# Side-chain changes in a nanobody directed at a HEPN domain protein

The target was a HEPN domain-containing protein from Bacteroidota.

Target sequence: MKERAYAFFNEAIKKVNEANEELCRPEEDVVTYSVCKNAQFAIENYLKGFLLNNGKDPSNFNTIDSLYKECKAINAKFKDIDLSDFSCKSHQIDSRYCNEVTKVSNCFDIADNLDTFFRREKIIS

Starting nanobody, numbered sequentially along the chain: QLQLVESGGGLVQAGGSMRLSCAASRNVPVYTLGWHRQAPGKQRELVAKIYDDTPDYADSVKGRFTISRDNTKNTVYLQMNSLKVEDTAVYYCAAIGERFGRGYWGQGTQVTVSS

The two are predicted to dock like this:
């Protein structure tokens, strides 16, 4: 159980690092879809890891919105992670709206906020 | 969208004091709140940050500057004492993630310390 949750956390950390590395390139070289996709996968994996770490099967939740609602039900502090404006979803809208560095930076900031929150709350180290 | 608005900057004589304020448009308890500054021709540098009630300071301002927050007003403060000419810079409020220095930034407020 703990080892499986850490697999989700480790994948999330890998993806947020990859998104950051892409954003650090010269703006004309940034593959914005890659930033968007990696940030979204990071967010999904952070939330899935949290659910599993709290005894919930993450396979029952197939959207970021459903994952977030369940995480918030377990720990009310999740209300402080603002996903209300999250528009970067790799499966439908994100590829069409993830074509500008400024837009994909917001996706990355949400993933970074989750990483920060999890470290502050000692969920990950 | 979270907005940060700085105030309190201006002109002050060396040895003087100044208090900067940063109002956030909503409560941001999970963010590390901080002040950064950018002097002309230099890179932006961290001045002070605070998470929960634990502050951290750049060596160049330690003992002279104090960061604090008031969660009831969604405001973070920077009290600057014993100001030096080298403290002259644009001061930016930030609410940023721990690892990458990204997040939300204010527009900045100019602090000018005259000799």
């Amino acid at each position: 159980m703990k080892e499986r949750a850490y697999a989700f956390f480790n994948e999330a950390i890998k993806k947020v690092n990859e998104a950051n590395e892409e954003l650090c390139r010269p703006e004309e070289d940034v593959v914005t879809y890659s930033v968007c996709k990696n940030a979204q996968f990071a967010i999904e994996n952070y939330l899935k890891g949290f659910l599993l770490n709290n005894g919930k099967d993450p396979s029952n939740f197939n959207t970021i919105d459903s994952l977030y609602k369940e995480c918030k039900a377990i720990n009310a502090k999740f209300k402080d992670i603002d996903l209300s404006d999250f528009s970067c979803k790799s499966h439908q809208i994100d590829s069409r709206y993830c074509n500008e560095v400024t837009k994909v930076s917001n996706c990355f900031d949400i993933a970074d906020n989750l990483d920060t929150f999890f470290r502050r709350e000692k969920i990950i180290s | 969208q979270l907005q940060l608005v700085e105030s309190g900057g201006g002109l002050v004589q060396a040895g003087g004091s100044m208090r900067l304020s940063c109002a956030a448009s909503r409560n941001v308890p999970v963010y590390t709140l901080g002040w950064h500054r950018q002097a002309p021709g230099k890179q932006r540098e961290l001045v002070a940050k605070i998470y929960d009630d634990t502050p951290d300071y750049a060596d160049s301002v330690k003992g002279r500057f104090t960061i604090s927050r008031d969660n009831t007003k969604n405001t973070v403060y920077l009290q600057m004492n014993s100001l030096k000419v080298e403290d002259t810079a644009v001061y930016y409020c930030a609410a940023i993630g721990e690892r990458f220095g990204r997040g939300y930034w204010g527009q900045g407020t100019q602090v000018t310390v005259s000799s």

All structures and binding effects were computed rather than measured, and may be mistaken.

## 1. P29→A

When P29→A was put into the binder, predicted affinity rose sharply. In CDR1, alanine kept proline's contact with target D80, and the backbones of binder residues 29 and 30 gained hydrogen bonds to target R120. Binder R26 also formed a salt bridge with target D109, although some other contacts were lost. Removing the rigid proline probably let the loop settle differently. This design became the parent.

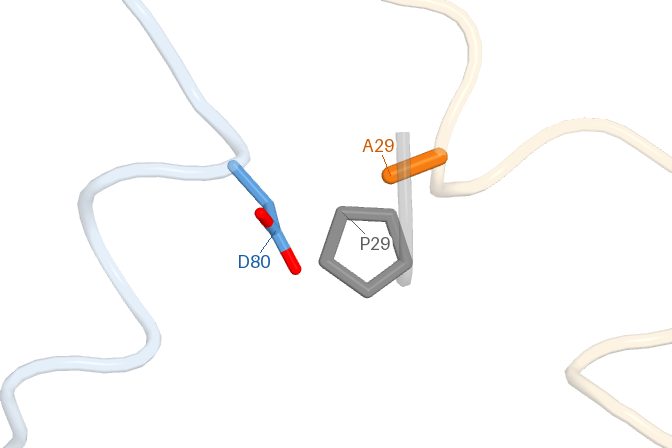
P29→A beside target D80, with the old side chain gray, the new one orange and the target blue. Throughout, dashed lines are the polar contacts of just the one model drawn; some don't hold up in repeat predictions, and the text doesn't count them.

## 2. N27→S and Y51→F

N27→S and Y51→F, placed in the parent, appeared favorable to modelled binding. Where asparagine had rested against target D80, serine hydrogen-bonded to the D80 backbone and added a backbone hydrogen bond with D82. In CDR2, tyrosine had only grazed target R120, whereas the less polar phenylalanine lay against T116. Either change could have supplied the gain, and both were carried forward.

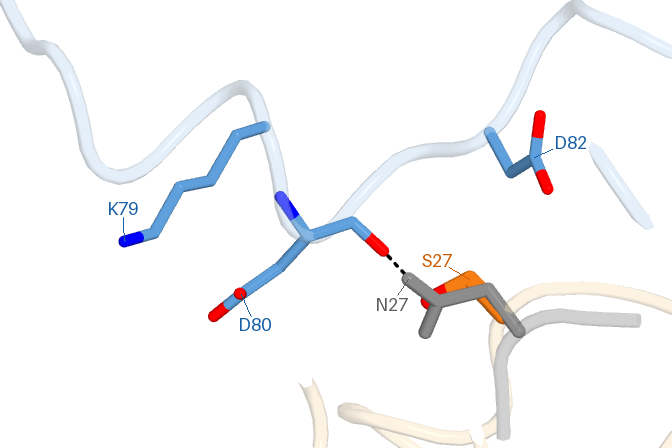
N27→S beside target K79, D80 and D82.

## 3. F51→V and R102→Q

F51→V was tried with R102→Q, and predicted binding dropped steeply. The smaller valine no longer reached target T116. In CDR3, arginine had lain against target F108 and paired with D109, but neutral glutamine only brushed them. Two loops thus lost contacts at once, and the parent was kept.

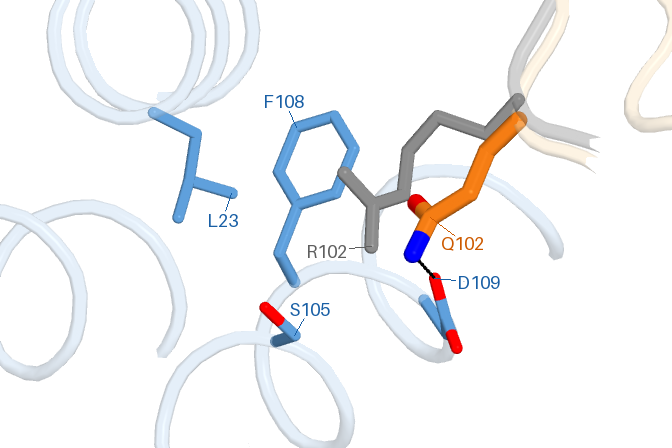
R102→Q among target L23, S105, F108 and D109.

## 4. S27→N and G103→A

The computed verdict on S27→N with G103→A was that they mattered little. Asparagine hydrogen-bonded to the backbone of target K79 instead of D80 and preserved the contacts with D82, apparently an even trade. Binder position 103 had no lasting contact with the target as either glycine or alanine. Neither change was retained.

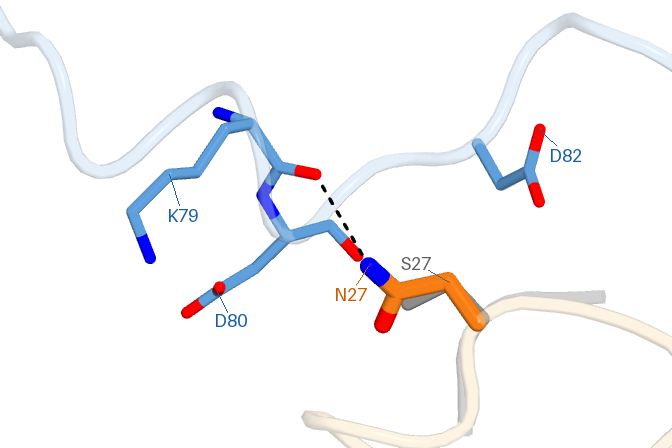
S27→N beside target K79, D80 and D82.

## 5. S27→N and F100→R

S27→N with F100→R was expected to weaken the complex greatly. No reliable bound arrangement emerged, so new contacts could not be assigned. Binder F100 had nestled among target V16, N17, N20, F108 and D112. Since S27→N had just been tolerated, the likelier cause was a charged side chain in this partly nonpolar site. The parent stood.

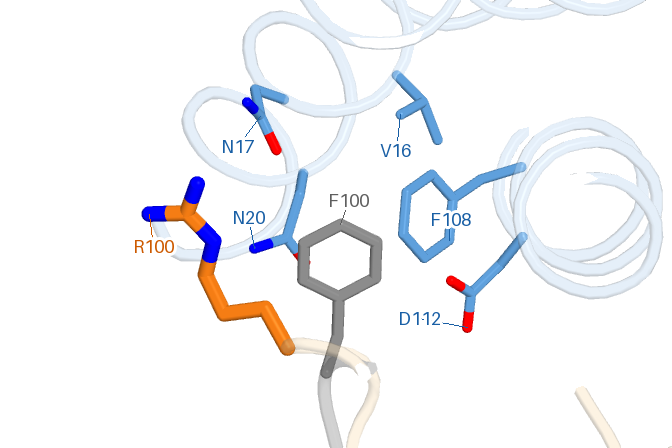
F100→R with target V16, N17, N20, F108 and D112.

## 6. Y31→F and F51→I

With Y31→F and F51→I in the binder, predicted affinity fell, and both were set aside. Tyrosine had packed against target N113, which phenylalanine merely skimmed. Isoleucine gave up the contact with target T116 and scarcely reached R120. The missing hydroxyl at binder position 31, the missing ring at 51, or both may have loosened the fit.

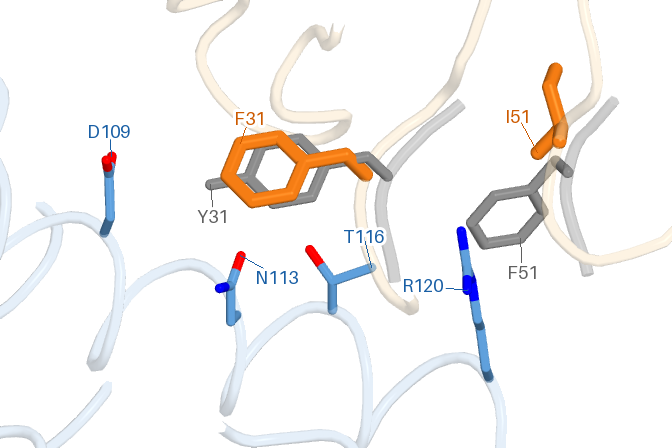
Y31→F and F51→I near target D109, N113, T116 and R120.

## 7. Y104→N

Y104→N appeared strongly unfavorable to modelled binding and was not kept. The CDR3 tyrosine had hydrogen-bonded to target D109, whereas asparagine made no persistent contact. Binder V30 and F51 also came away from target T116. Asparagine can donate a hydrogen bond, but it probably lacked the reach that the aromatic ring gave the hydroxyl.

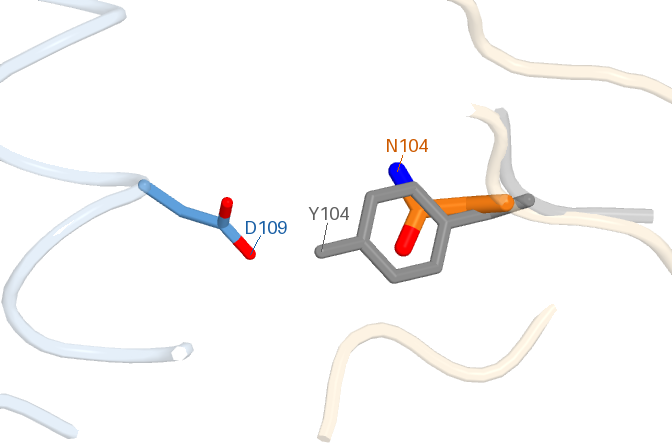
Y104→N beside target D109.

## 8. R26→H and V30→Y

R26→H was tried with V30→Y, and predicted binding held about steady. Histidine exchanged arginine's salt bridge with target D109 for a hydrogen bond to D85. Tyrosine kept valine's contacts with target N113, T116 and F117 and added D80, I81 and R120. Binder R102 lost its own salt bridge to target D109, so wider packing may have offset weaker charge pairing. The parent remained.

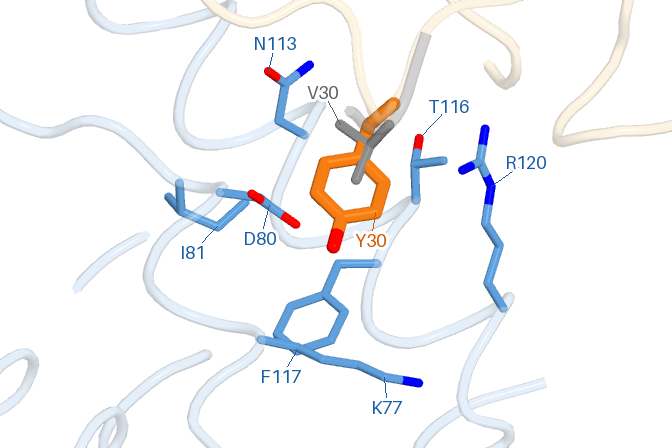
V30→Y among target D80, I81, N113, T116, F117 and R120.

## 9. S27→L and Y104→E

The design carrying S27→L and Y104→E was predicted to bind less well and was dropped. Leucine lay against target D80 and D82 without serine's hydrogen bonds. Glutamate lost tyrosine's bond to target D109, whose negative charge would tend to repel it. That loss echoed design 7, although the two changes were not separated here.

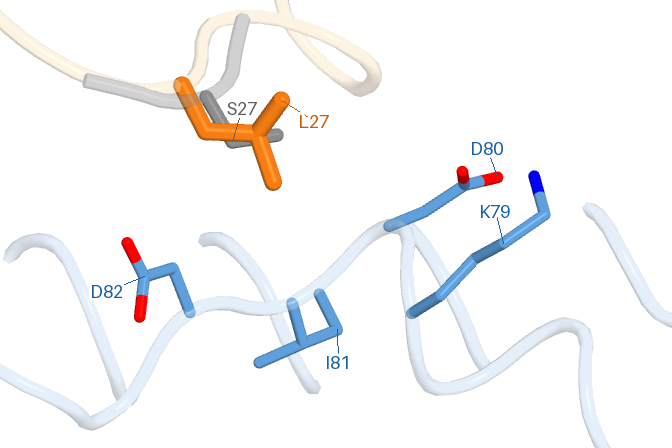
S27→L beside target K79, D80, I81 and D82.

## 10. S27→N and F100→W

S27→N with F100→W was expected to give a much weaker complex. Tryptophan touched the same five target residues as phenylalanine, while asparagine kept only a contact with target D80. Binder R99 stopped packing against target D115. The larger ring may have displaced its neighbors, but the contacts did not clearly explain so large a loss. The parent was kept.

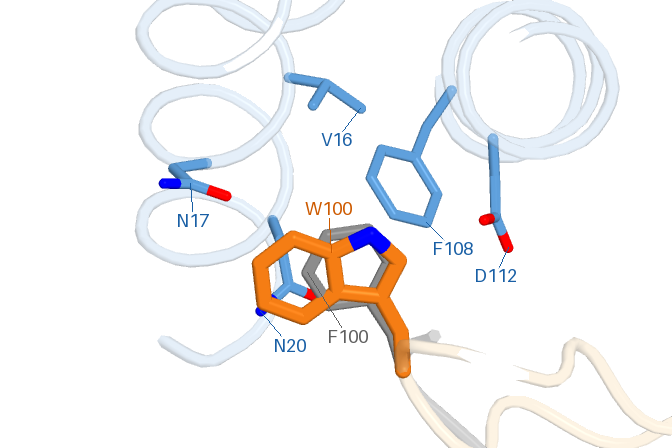
F100→W among target V16, N17, N20, F108 and D112.

## 11. V30→I and Y31→N

When V30→I and Y31→N were introduced, predicted affinity fell sharply. Isoleucine gained target I81 but lost N113, and the short asparagine hardly reached N113 either. Binder S27 also let go of target D82. CDR1 thus seemed less well seated at two points, and neither change was carried forward.

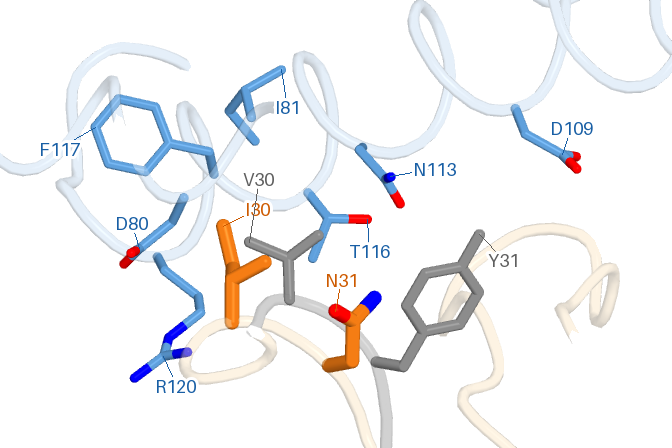
V30→I and Y31→N near target I81, N113, T116, F117 and R120.

## 12. Y31→H and Y104→K

In the parent, Y31→H and Y104→K appeared highly unfavorable to computed binding. Histidine made only glancing contact with target N113. Lysine, despite its complementary charge, did not replace tyrosine's bond to target D109, and binder R26 lost its salt bridge there too. Placement seemed to matter more than charge alone. The pair was discarded.

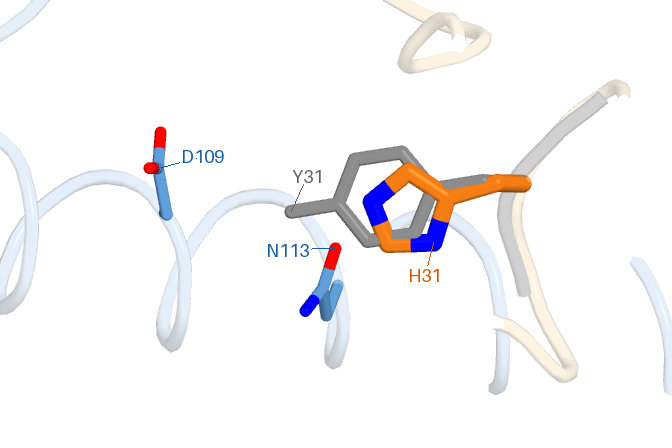
Y31→H near target D109 and N113.

## 13. R102→Q

R102→Q was tried alone, and predicted binding dropped. A new hydrogen bond to target D112 apparently did not repay the loss of arginine's packing against F108 and its salt bridge with D109. The decline was smaller than in design 3, suggesting that F51→V had carried its own cost there. The parent was unchanged.

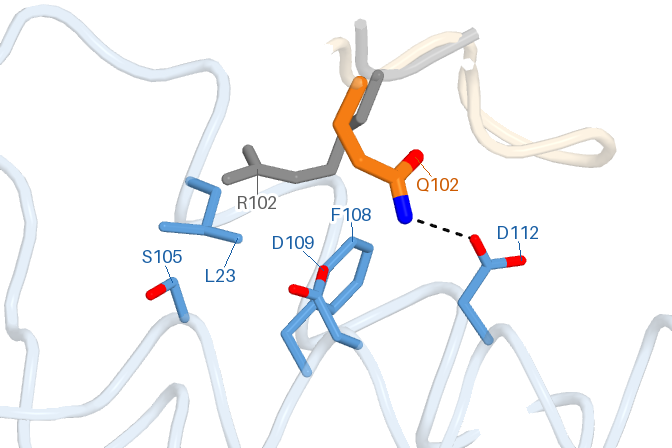
R102→Q among target L23, S105, F108, D109 and D112.

## 14. R99→Y and R102→N

The computed verdict on R99→Y with R102→N was severely detrimental, and the parent stood. The binder could not be placed on the target with confidence. Its R99 had hydrogen-bonded to target N17 and paired with D115, despite the like charge of R119 nearby. Removing both arginines probably deprived CDR3 of its attraction to target D109 and D115.

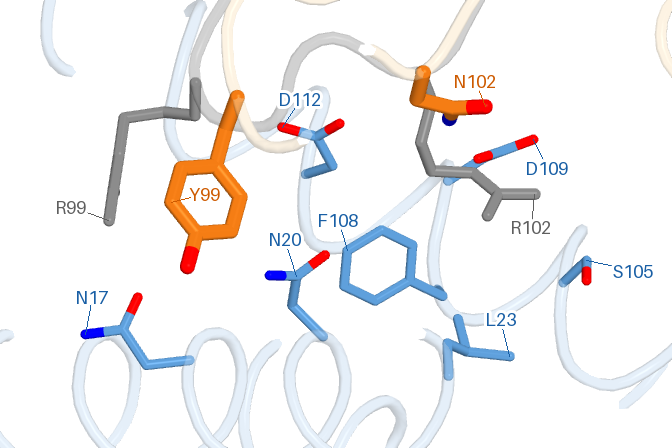
R99→Y and R102→N laid onto the parent's pose, near target N17, N20, F108, D109 and D112.

## 15. S27→L and V30→L

S27→L with V30→L was expected to strengthen the complex. Binder L27 gave up serine's hydrogen bond to target D80, but lay against D80 and D82 and kept the backbone bond to D82. Binder L30 retained valine's three partners and extended to target D80 and I81, plausibly filling the nonpolar space by I81 and F117 more fully. Neither leucine was tested alone, and together they defined the new parent.

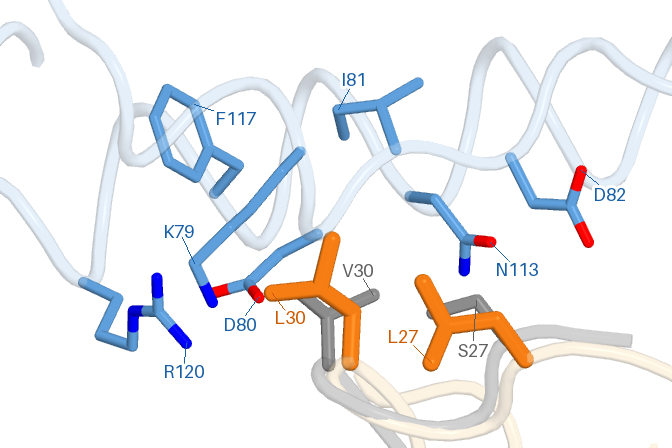
V30→L and S27→L among target D80, I81, D82, N113 and F117.

## 16. L27→F and R102→F

Putting L27→F and R102→F into the binder lowered predicted affinity, and neither was kept. Phenylalanine 27 reproduced leucine's contacts. In this parent, binder R102 hydrogen-bonded to target S105 and rested on F108. Its replacement touched target L23, C24 and F108 but could not make that hydrogen bond, a loss that may have outweighed the added nonpolar contact.

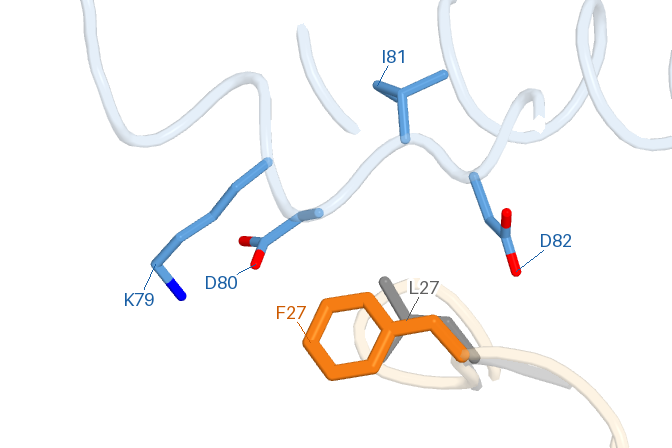
L27→F beside target K79, D80, I81 and D82.

## 17. R102→W

R102→W appeared very unfavorable to modelled binding and was not adopted. No dependable structure of the complex was obtained. A bulky, rigid indole presumably could not mimic the flexible, charged arginine, which had reached target S105 while lying against F108.

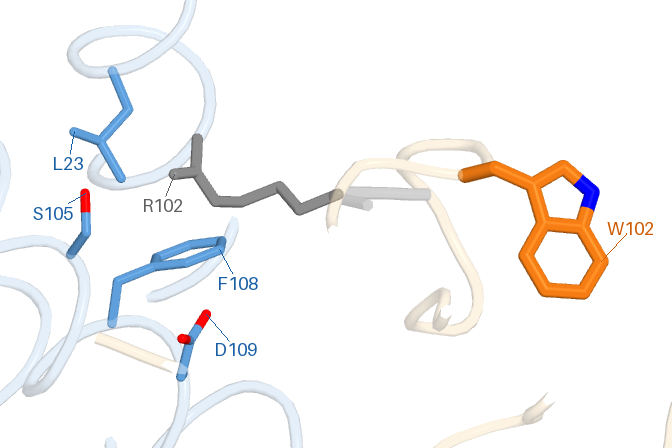
R102→W laid onto the parent's pose, near target L23, S105, F108 and D109.

## 18. L30→R

L30→R was tried, and predicted binding dropped steeply. Arginine kept most of leucine's contacts and even formed a salt bridge with target D80, but it lost T116. Burying a charge beside target I81 and F117 probably cost more than the ion pair returned. The parent was retained.

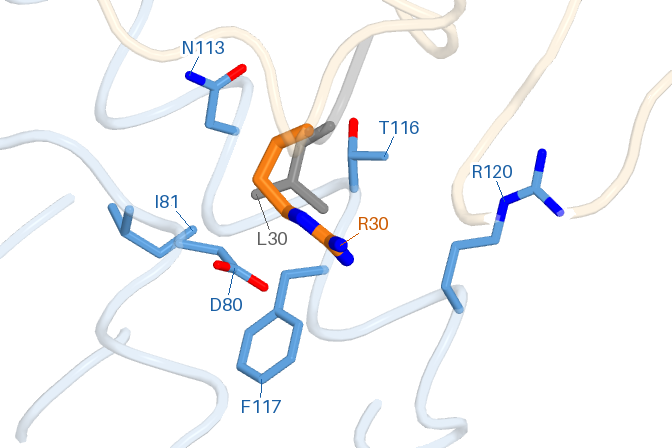
L30→R among target D80, I81, N113, T116, F117 and R120.

## The resulting design and the target's preferences

Design 15 was the best overall and was predicted to bind far better than the starting nanobody, from which it differed by N27→L, P29→A, V30→L and Y51→F.

Final sequence: QLQLVESGGGLVQAGGSMRLSCAASRLVALYTLGWHRQAPGKQRELVAKIFDDTPDYADSVKGRFTISRDNTKNTVYLQMNSLKVEDTAVYYCAAIGERFGRGYWGQGTQVTVSS

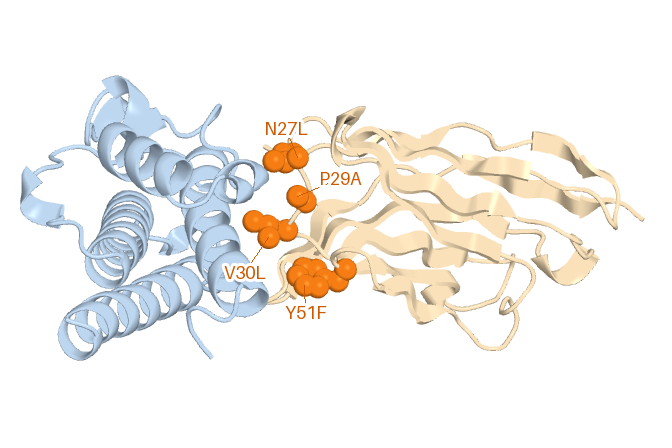
The whole final complex, with the target pale blue, the binder pale orange and the side chains that differ from the start as orange spheres.

The predictions favored adjusting CDR1 and CDR2 while preserving CDR3. In CDR1, they preferred alanine to proline at 29 and an uncharged side chain at 30, with leucine facing target I81 and F117 in the best design. Position 27 accepted serine, asparagine or leucine alongside a backbone hydrogen bond with target D82. Tyrosine at 31 suited target N113, and phenylalanine at 51 suited target T116, although both were changed only in pairs.

In CDR3, the predictions favored R99 against target N17 and D115, F100 against target V16 and F108, R102 lying on target F108 with a polar partner nearby, and Y104 reaching target D109. They disfavored arginine at 30, asparagine at 104, and glutamine or tryptophan at 102, each tested alone. Every design that replaced binder Y31, R99 or F100 also fared worse. An added salt bridge or a larger ring was no assurance of better predicted binding when it displaced a side chain that already fitted.